# Mutational analysis of a minibinder against a Cupriavidus DUF2591 protein

The target is a DUF2591 domain-containing protein from Cupriavidus.

Target sequence: MKVSELQEGLLDYWVAKALGDREISMRDGKCESRFHPDFDFHLFSPTVAWHEAGPIIQANNIQIGPPTGAVHRYGGPNAGWGPSGFWSACTWHAGVDGKRAFGHDKDSPLVAAMRCYVMLKFGREVPEVTQ

Starting binder sequence: SKISPKNQKKLEKLIRELGEKYKNDLHTLSFKVAALVLANHKLSKKQEDELFERLEDVVNEYEGDPQRVVEESIKVAIDVVNQ

Structure prediction before any mutation:
Amino acid sequence: MKVSELQEGLLDYWVAKALGDREISMRDGKCESRFHPDFDFHLFSPTVAWHEAGPIIQANNIQIGPPTGAVHRYGGPNAGWGPSGFWSACTWHAGVDGKRAFGHDKDSPLVAAMRCYVMLKFGREVPEVTQ
Amino acid sequence: SKISPKNQKKLEKLIRELGEKYKNDLHTLSFKVAALVLANHKLSKKQEDELFERLEDVVNEYEGDPQRVVEESIKVAIDVVNQ
Repeated sequence: MKVSELQEGLLDYWVAKALGDREISMRDGKCESRFHPDFDFHLFSPTVAWHEAGPIIQANNIQIGPPTGAVHRYGGPNAGWGPSGFWSACTWHAGVDGKRAFGHDKDSPLVAAMRCYVMLKFGREVPEVTQ
Repeated sequence: SKISPKNQKKLEKLIRELGEKYKNDLHTLSFKVAALVLANHKLSKKQEDELFERLEDVVNEYEGDPQRVVEESIKVAIDVVNQ
């Protein structure tokens, strides 16, 4: 499965797998985690929660770029200016596959950043989840 | 499906302009080229993934030669659009 295709709870799952420091449980398509068997599972959603994503971004030197402010359309009568369509993320660190990790998403800087993090740790593809 | 010669010439010019602007930040150049292509062409998800990956591969291979990155990125953009 391509990392660029990971979305929502499945992307959160692979972020938790990449961290490798917690127990993971999937419930209703959402990723939950806990640090110890004595505690309840809690939602883990770095794709939407800045307080969960921030430490990951900081620890891995993830650069986040906004959509460009204006994109020139060169074709025909539809020439015009508009925001370019995606948030981007990359990092200096060579990924596990020897290539620079990157991510993108139309709407979310956190999704872009978390795809970059998963790519850094696992490369451009991850195993299909059969759980 | 195939890019017209007129639009190909415009695409090449715009990528070269991005290359001059981002010659010292080639990974941003890669994302800007991708944004330019996506704004002007409808791509399948497979074409989009190929575009991002191949543009990043160009930067990884030729990062010491910004002009070579620009010319190879042009080739990638045209090839992906024409699929």

All structures and effects on binding described here are computed predictions, not laboratory measurements.

## Contacts around target Phe86, His104 and Arg124

The first mutant changes binder Leu38, which rests on target Phe86 from helix 2, to Tyr. If tested, it is predicted to fall behind the starting design, which remains the baseline. Tyr38 hydrogen-bonds to target Lys106 but leaves Phe86, suggesting that the polar contact does not repay the lost hydrophobic packing.

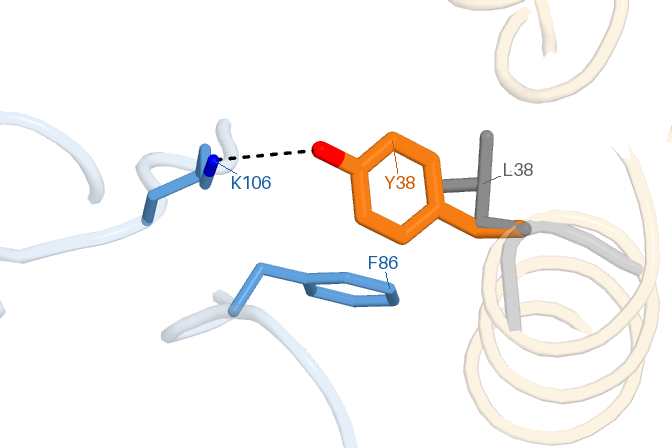
Leu38 to Tyr beside target Phe86 and Lys106, with the old side chain gray, the new one orange and target residues blue. Only one of the repeated predictions is pictured each time, with dashes for its possible hydrogen bonds; the discussion ignores those that don't recur across predictions.

The next mutant combines Asn7 to Phe, Ala34 to Ile and Glu53 to Gln. Asn7 touches target Tyr74, Ala34 grazes target Phe86, and Glu53 forms a salt bridge with target Lys2 while lying against Arg124. One would expect this mutant to bind far more weakly than the baseline. Phe7 keeps the tyrosine contact and Ile34 meets Phe86, but the salt bridge disappears, as does a hydrogen bond from binder Glu48 to target His104. The lost charge may contribute, although its effect is not isolated.

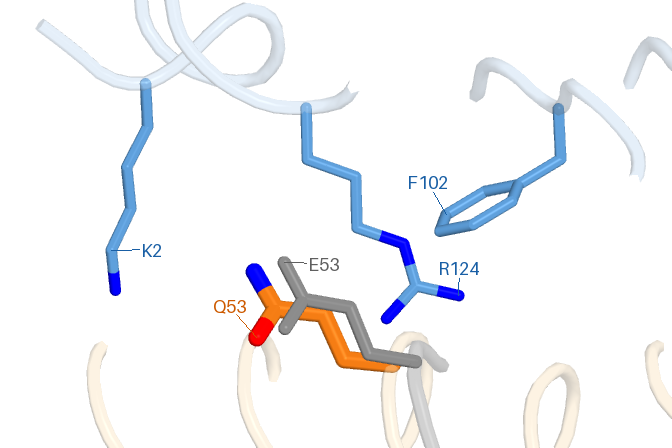
Glu53 to Gln, with target Lys2, Phe102 and Arg124.

Glu53 to Asp shortens the same acidic side chain and is paired with Ser30 to Met, at a position with no stable target contact. Versus the baseline, this mutant is predicted to be about as good a binder, and it is not retained. Asp53 forms salt bridges with target Lys2 and Arg124, while Met30 only brushes target Phe102. Preserving the negative charge plausibly makes the shorter side chain acceptable.

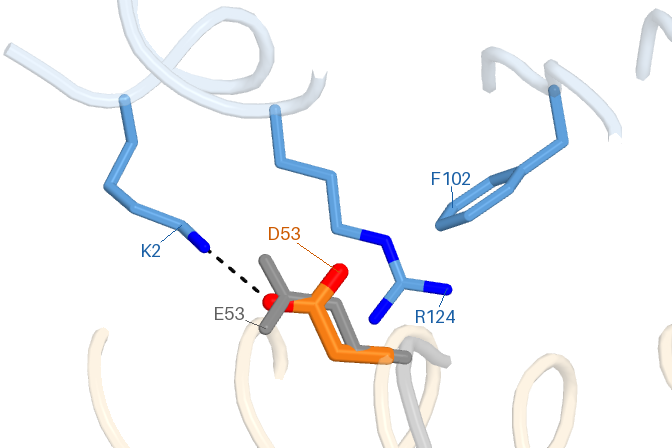
Glu53 to Asp, with target Lys2, Phe102 and Arg124.

Ala39 to Gln, Glu48 to Lys and Asp57 to Asn come together. Ala39 touches target Val71 and hydrogen-bonds through its backbone to target Arg73; Glu48 bonds to target His104, and Asp57 pairs with target Lys99 and Arg124. The computed verdict is a severely impaired binder. No reliable bound arrangement emerges, so crowding at position 39 and loss of charge complementarity are only possible explanations.

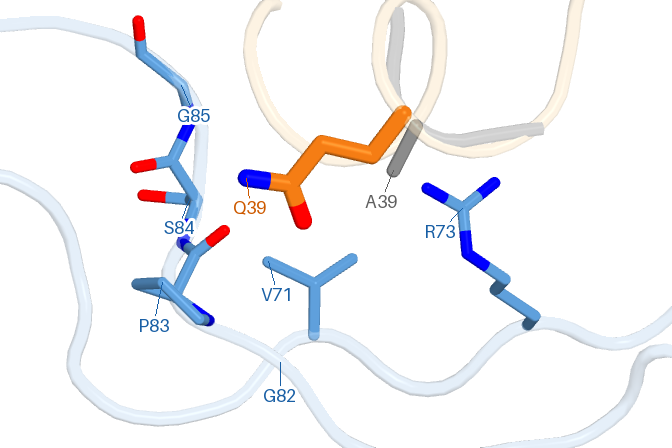
Ala39 to Gln, superimposed on the baseline pose, with target Val71, Arg73 and Gly82 through Gly85.

Another mutant joins Glu48 to Arg with Asp49 to Met. Glu48 hydrogen-bonds to target His104, and Asp49 to target Ser4, despite the like charge of target Glu5 nearby. All told, the mutant is predicted to bind much more weakly. Arg48 finds no lasting partner, and Met49 lies against Glu5 without bonding to Ser4. Any relief of repulsion seems insufficient to offset the disruption of this part of helix 3.

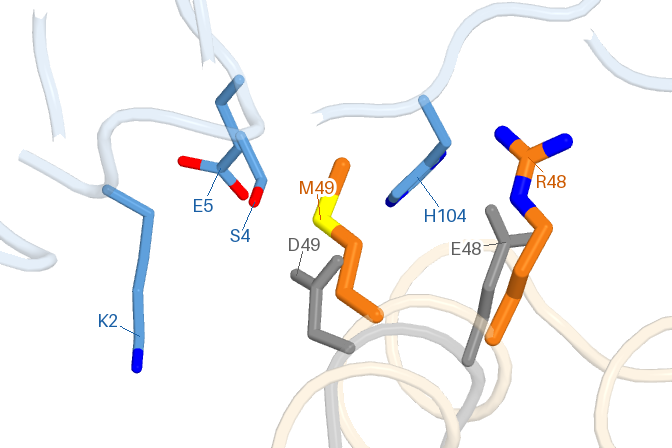
Asp49 to Met and Glu48 to Arg, with target Lys2, Ser4, Glu5 and His104.

Glu53 to Gln is now made alone, at the residue contacting target Lys2 and Arg124. In the prediction, it appears detrimental to binding. Gln53 touches target Phe102 and Arg124 but has no salt bridge to Lys2. Because Gln and Glu are similar in size, the charge is the likely reason.

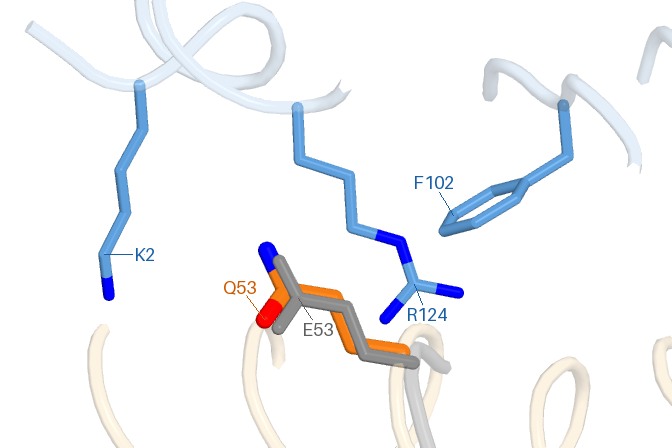
The single mutation Glu53 to Gln, with target Lys2, Phe102 and Arg124.

## Target Tyr74 and the surface around Phe102

Lys10 to Glu, Glu56 to Asn and Val58 to Ala are introduced together. Lys10 lies along target Tyr74 and hydrogen-bonds to its backbone, Glu56 touches target Phe102, and Val58 has no persistent target contact. If tested, this mutant is expected to come out ahead, and it becomes the baseline. Glu10 stays on Tyr74 and hydrogen-bonds to target His72, Asn56 still meets Phe102, and Ala58 remains off the interface. The new bond, or removal of a charge beside an aromatic ring, could help, but no single mutation can be credited.

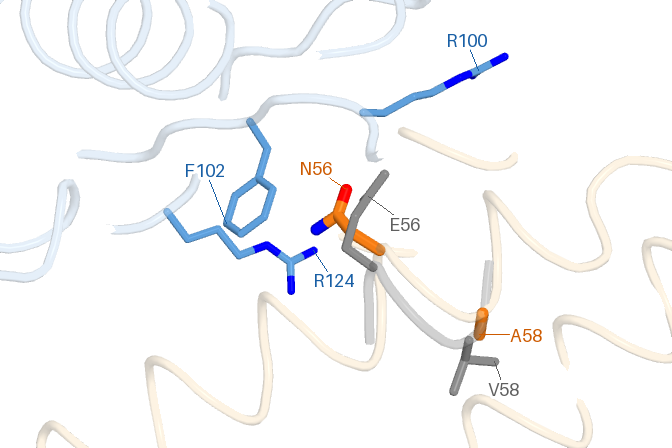
Glu56 to Asn and Val58 to Ala, with target Arg100, Phe102 and Arg124.

On this baseline, a mutant carries Phe31 to Met, Leu38 to Ile and Asp49 to Tyr. Phe31 nestles among target Phe86, Ser88, Cys90 and Phe102; Leu38 also touches Phe86, and Asp49 bonds to target Ser4. One would expect far weaker binding from this combination. Met31 retains only Ser88, Ile38 keeps Phe86, and Tyr49 exchanges the hydrogen bond for packing against target Ser4, Glu5 and His104. Lost aromatic packing is a plausible cause, though the other mutations may share responsibility.

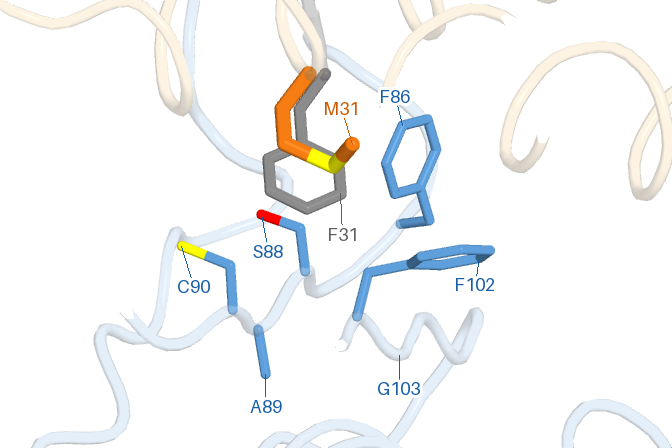
Phe31 to Met, with target Phe86, Ser88, Ala89, Cys90, Phe102 and Gly103.

Asn40 to Met is paired with Glu63 to Tyr. Asn40 hydrogen-bonds to the backbone of target His72 and Tyr74 and rests against Arg73 and Tyr74, while Glu63, in a binder loop, forms a salt bridge with target Arg100. Versus the baseline, the mutant is predicted to be much the weaker binder. Met40 keeps only Tyr74, Tyr63 skims target Trp92, and binder Asn7, Leu11 and His41 lose interactions with Tyr74. Met cannot reproduce the amide's hydrogen bonds, which may loosen the hold on this target loop; the missing salt bridge could also matter.

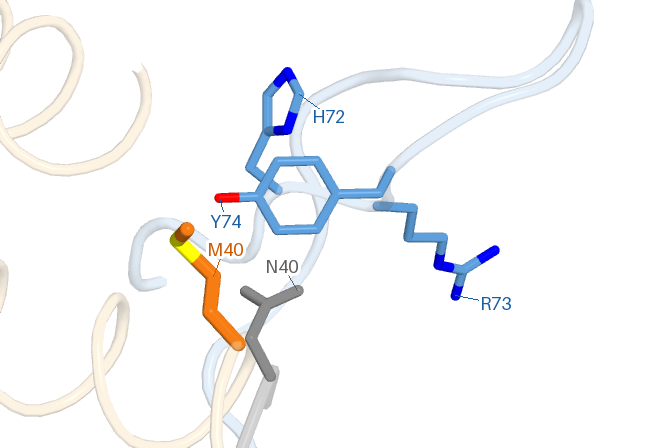
Asn40 to Met, with target His72, Arg73 and Tyr74.

Phe31 to Glu and Glu53 to Arg alter the ring lying against target Phe86 and Phe102 and the acid paired with target Lys2. The predicted verdict is a greatly impaired binder. The mutant cannot be placed on the target with confidence. A carboxylate in a largely nonpolar site and a positive charge near target Lys2 and Arg124 could each be unfavorable.

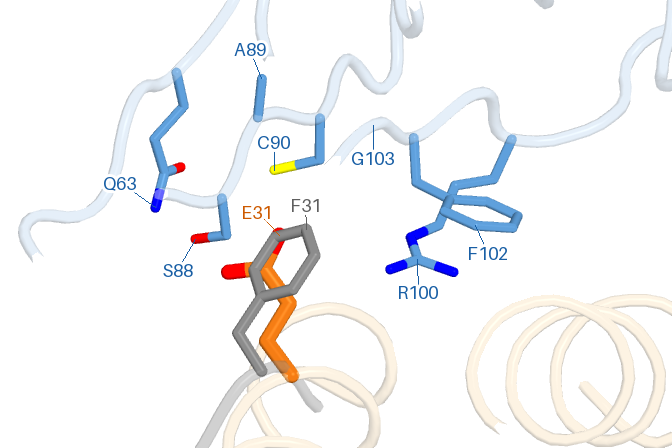
Phe31 to Glu, with target residues including Ser88, Cys90, Arg100 and Phe102.

Asp57 to Arg reverses the charge of a helix 3 residue that forms a salt bridge with target Arg124. All told, the modelled binding is far weaker. Arg57 has no stable partner, and the hydrogen bonds from binder Ala39 to target Arg73 and from binder Asp49 to target Ser4 also vanish. Repulsion from the basic target surface may shift the binder as a whole.

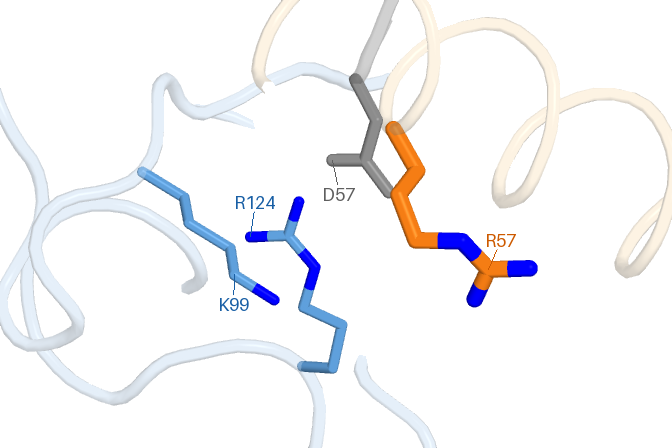
Asp57 to Arg, with target Lys99 and Arg124.

## Binder helix 1 and the start of helix 2

Asn7 to Asp accompanies His27 to Met. Asn7 touches target Tyr74, while His27 contacts target Cys90 and Arg100, hydrogen-bonding to the latter. The pair appears beneficial to predicted binding, and both mutations enter the baseline. Asp7 stays on Tyr74, Met27 lies against target Cys90 and Trp92, and binder Asn60 gains a hydrogen bond to the backbone of target Arg100. A flexible nonpolar side chain may suit the surface near Cys90, although Asp7 could also contribute.

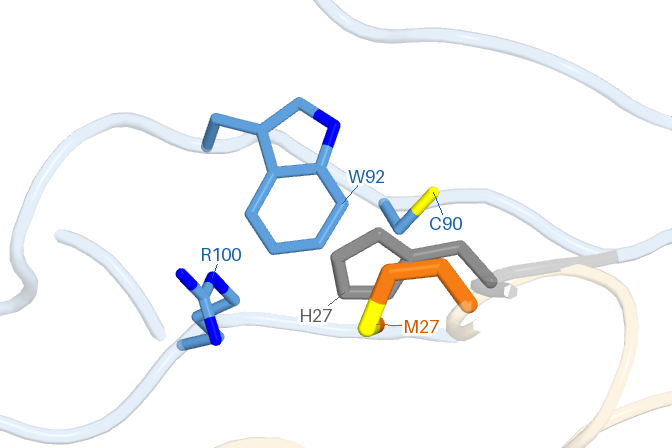
His27 to Met, with target Cys90, Trp92 and Arg100.

Glu10 to Leu and Met27 to Phe follow, changing the residues that touch target Tyr74 and target Cys90 and Trp92, respectively. If tested, this mutant is predicted to trail the baseline. Leu10 keeps Tyr74, Phe27 contacts Cys90 and target Arg100 but not Trp92, and binder Asn60 loses its new hydrogen bond. A rigid ring may fit less well than Met, or the charge at position 10 may be useful.

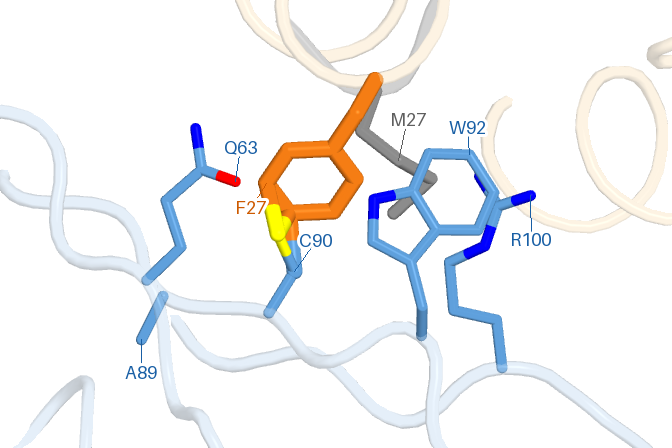
Met27 to Phe, with target Gln63, Ala89, Cys90, Trp92 and Arg100.

Ser30 to Met is next made alone, where the serine still lacks a steady target partner. One would expect this mutant to bind more tightly, and it becomes the baseline. Met30 settles against target Phe102, and binder Asn56 and the backbone of binder Glu53 gain hydrogen bonds to target Arg124. The longer side chain probably extends the hydrophobic interface. It only brushes Phe102 in the earlier, neutral pairing with Asp53, so its benefit seems to depend on the surrounding sequence.

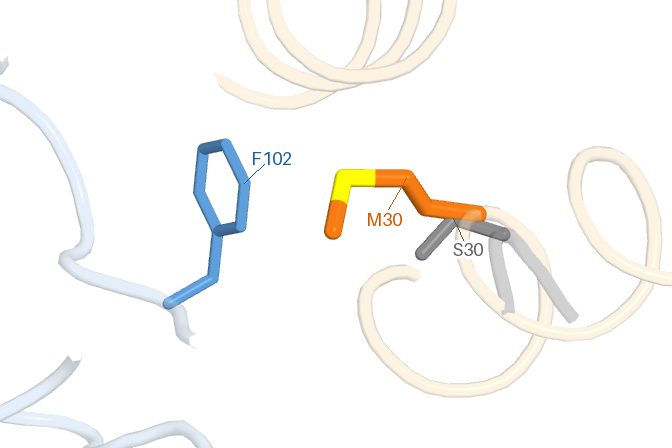
Ser30 to Met, with target Phe102.

## The interface rim and the aromatic patch

Glu48 to Val replaces a residue that now rests against target His104 without a hydrogen bond. Versus the baseline, the mutant is predicted to be a roughly equal binder and is not kept. Val48 makes only glancing contact with His104, and binder Lys45 loses a hydrogen bond to the backbone of target Ser4. The acid at position 48 thus seems dispensable in this background.

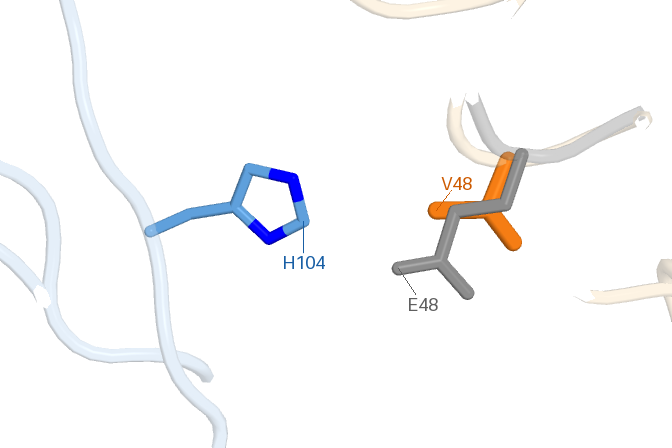
Glu48 to Val, with target His104.

Asp7 to Asn, Leu11 to Arg and Leu14 to Arg change helix 1 residues that all touch target Tyr74, with Leu14 also meeting target His72. The computed verdict is an approximately equivalent binder, leaving the baseline unchanged. Asn7 and Arg11 remain on Tyr74, while Arg14 lies against target His72 and Trp81. The aliphatic portion of Arg may stand in for Leu here.

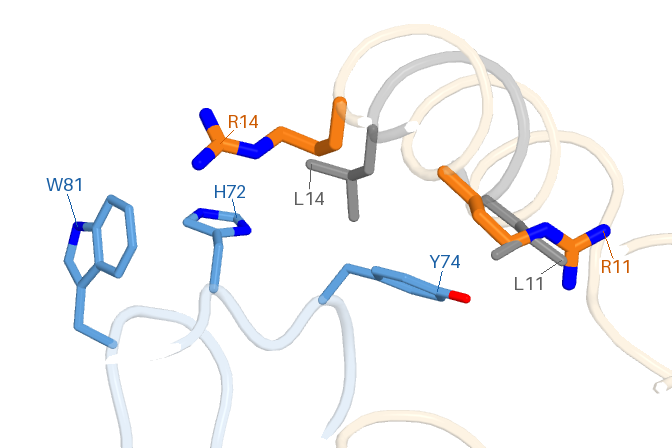
Leu14 to Arg and Leu11 to Arg, with target His72, Tyr74 and Trp81.

Lys32 to His alters a helix 2 residue that just reaches target Gly69. The mutation appears inconsequential for predicted binding and is not carried forward. His32 only grazes target Thr68, suggesting that neither side chain contributes much.

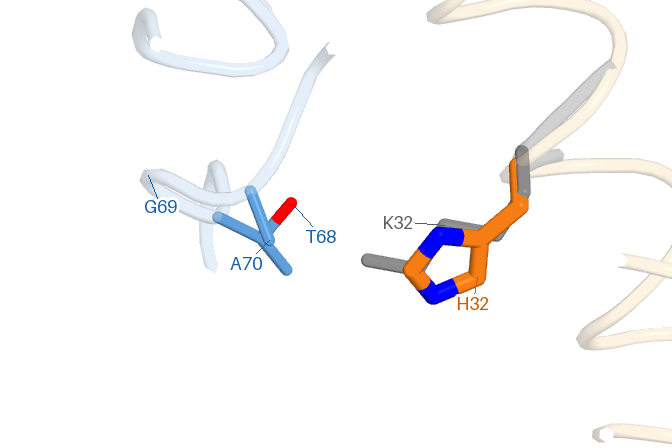
Lys32 to His, with target Thr68, Gly69 and Ala70.

Asp25 to Leu, Met30 to Trp and Phe52 to Gln are combined. Asp25, in a loop, lightly touches target Gln63; Met30 meets target Phe102, and Phe52 sits against target Phe86, Phe102 and His104. All told, the mutant is predicted to bind far more weakly. No dependable pose is available to explain why. Trp30 may be too bulky and Gln52 gives up an aromatic ring, but the individual effects are unresolved.

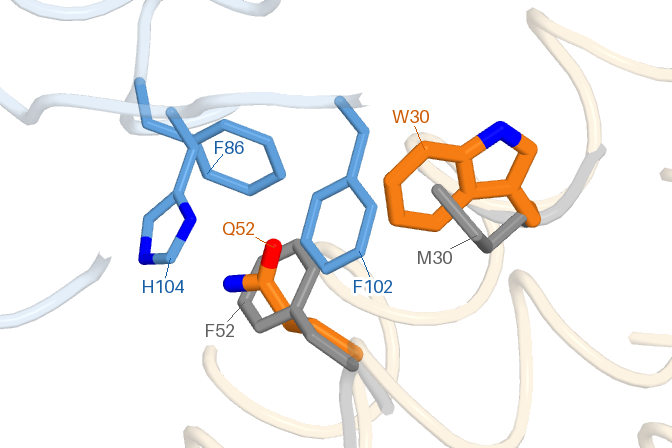
Phe52 to Gln and Met30 to Trp, with target Phe86, Phe102 and His104.

## The whole interface

The best design carries Asn7 to Asp, Lys10 to Glu, His27 to Met, Ser30 to Met, Glu56 to Asn and Val58 to Ala. It is predicted to bind far better than the starting design, and its interface is modelled with confidence.

Final binder sequence: SKISPKDQKELEKLIRELGEKYKNDLMTLMFKVAALVLANHKLSKKQEDELFERLNDAVNEYEGDPQRVVEESIKVAIDVVNQ

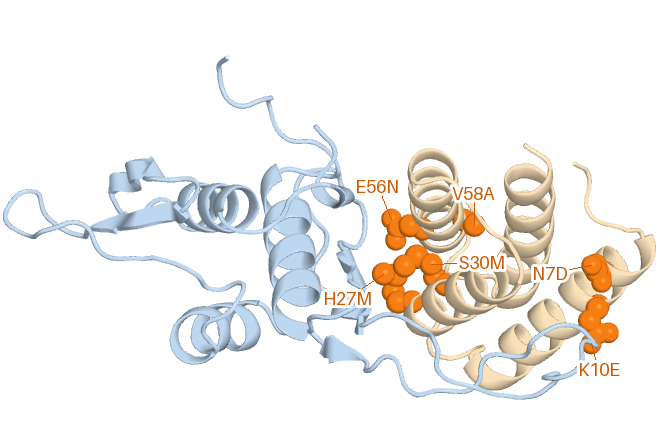
The final complex, with the target pale blue, the binder pale orange and side chains that differ from the start as orange spheres.

The predictions favor a hydrophobic center over target Phe86, Cys90 and Phe102, built from binder Phe31 and Phe52, Leu38, and flexible Met at positions 27 and 30. Single mutations support Leu38 and Met30; the others rest on contacts and combined mutants. Beside this center, they favor acids at binder positions 53 and 57, facing target Lys2, Lys99 and Arg124. Less directly, they support short hydrogen-bonding side chains at binder Asn40, against the backbone of the target's Tyr74 loop, and binder Asp49, against target Ser4.

Binder positions 7, 11, 14, 32 and 48 accept some substitutions, although both mutants with a basic residue at 48, each carrying other changes, fare poorly. The changes to avoid, according to the predictions, are neutralizing position 53, placing a positive charge at 57 and enlarging Leu38 to Tyr. Removing the aromatic rings at 31 and 52 or the amide at 40 is probably also unfavorable.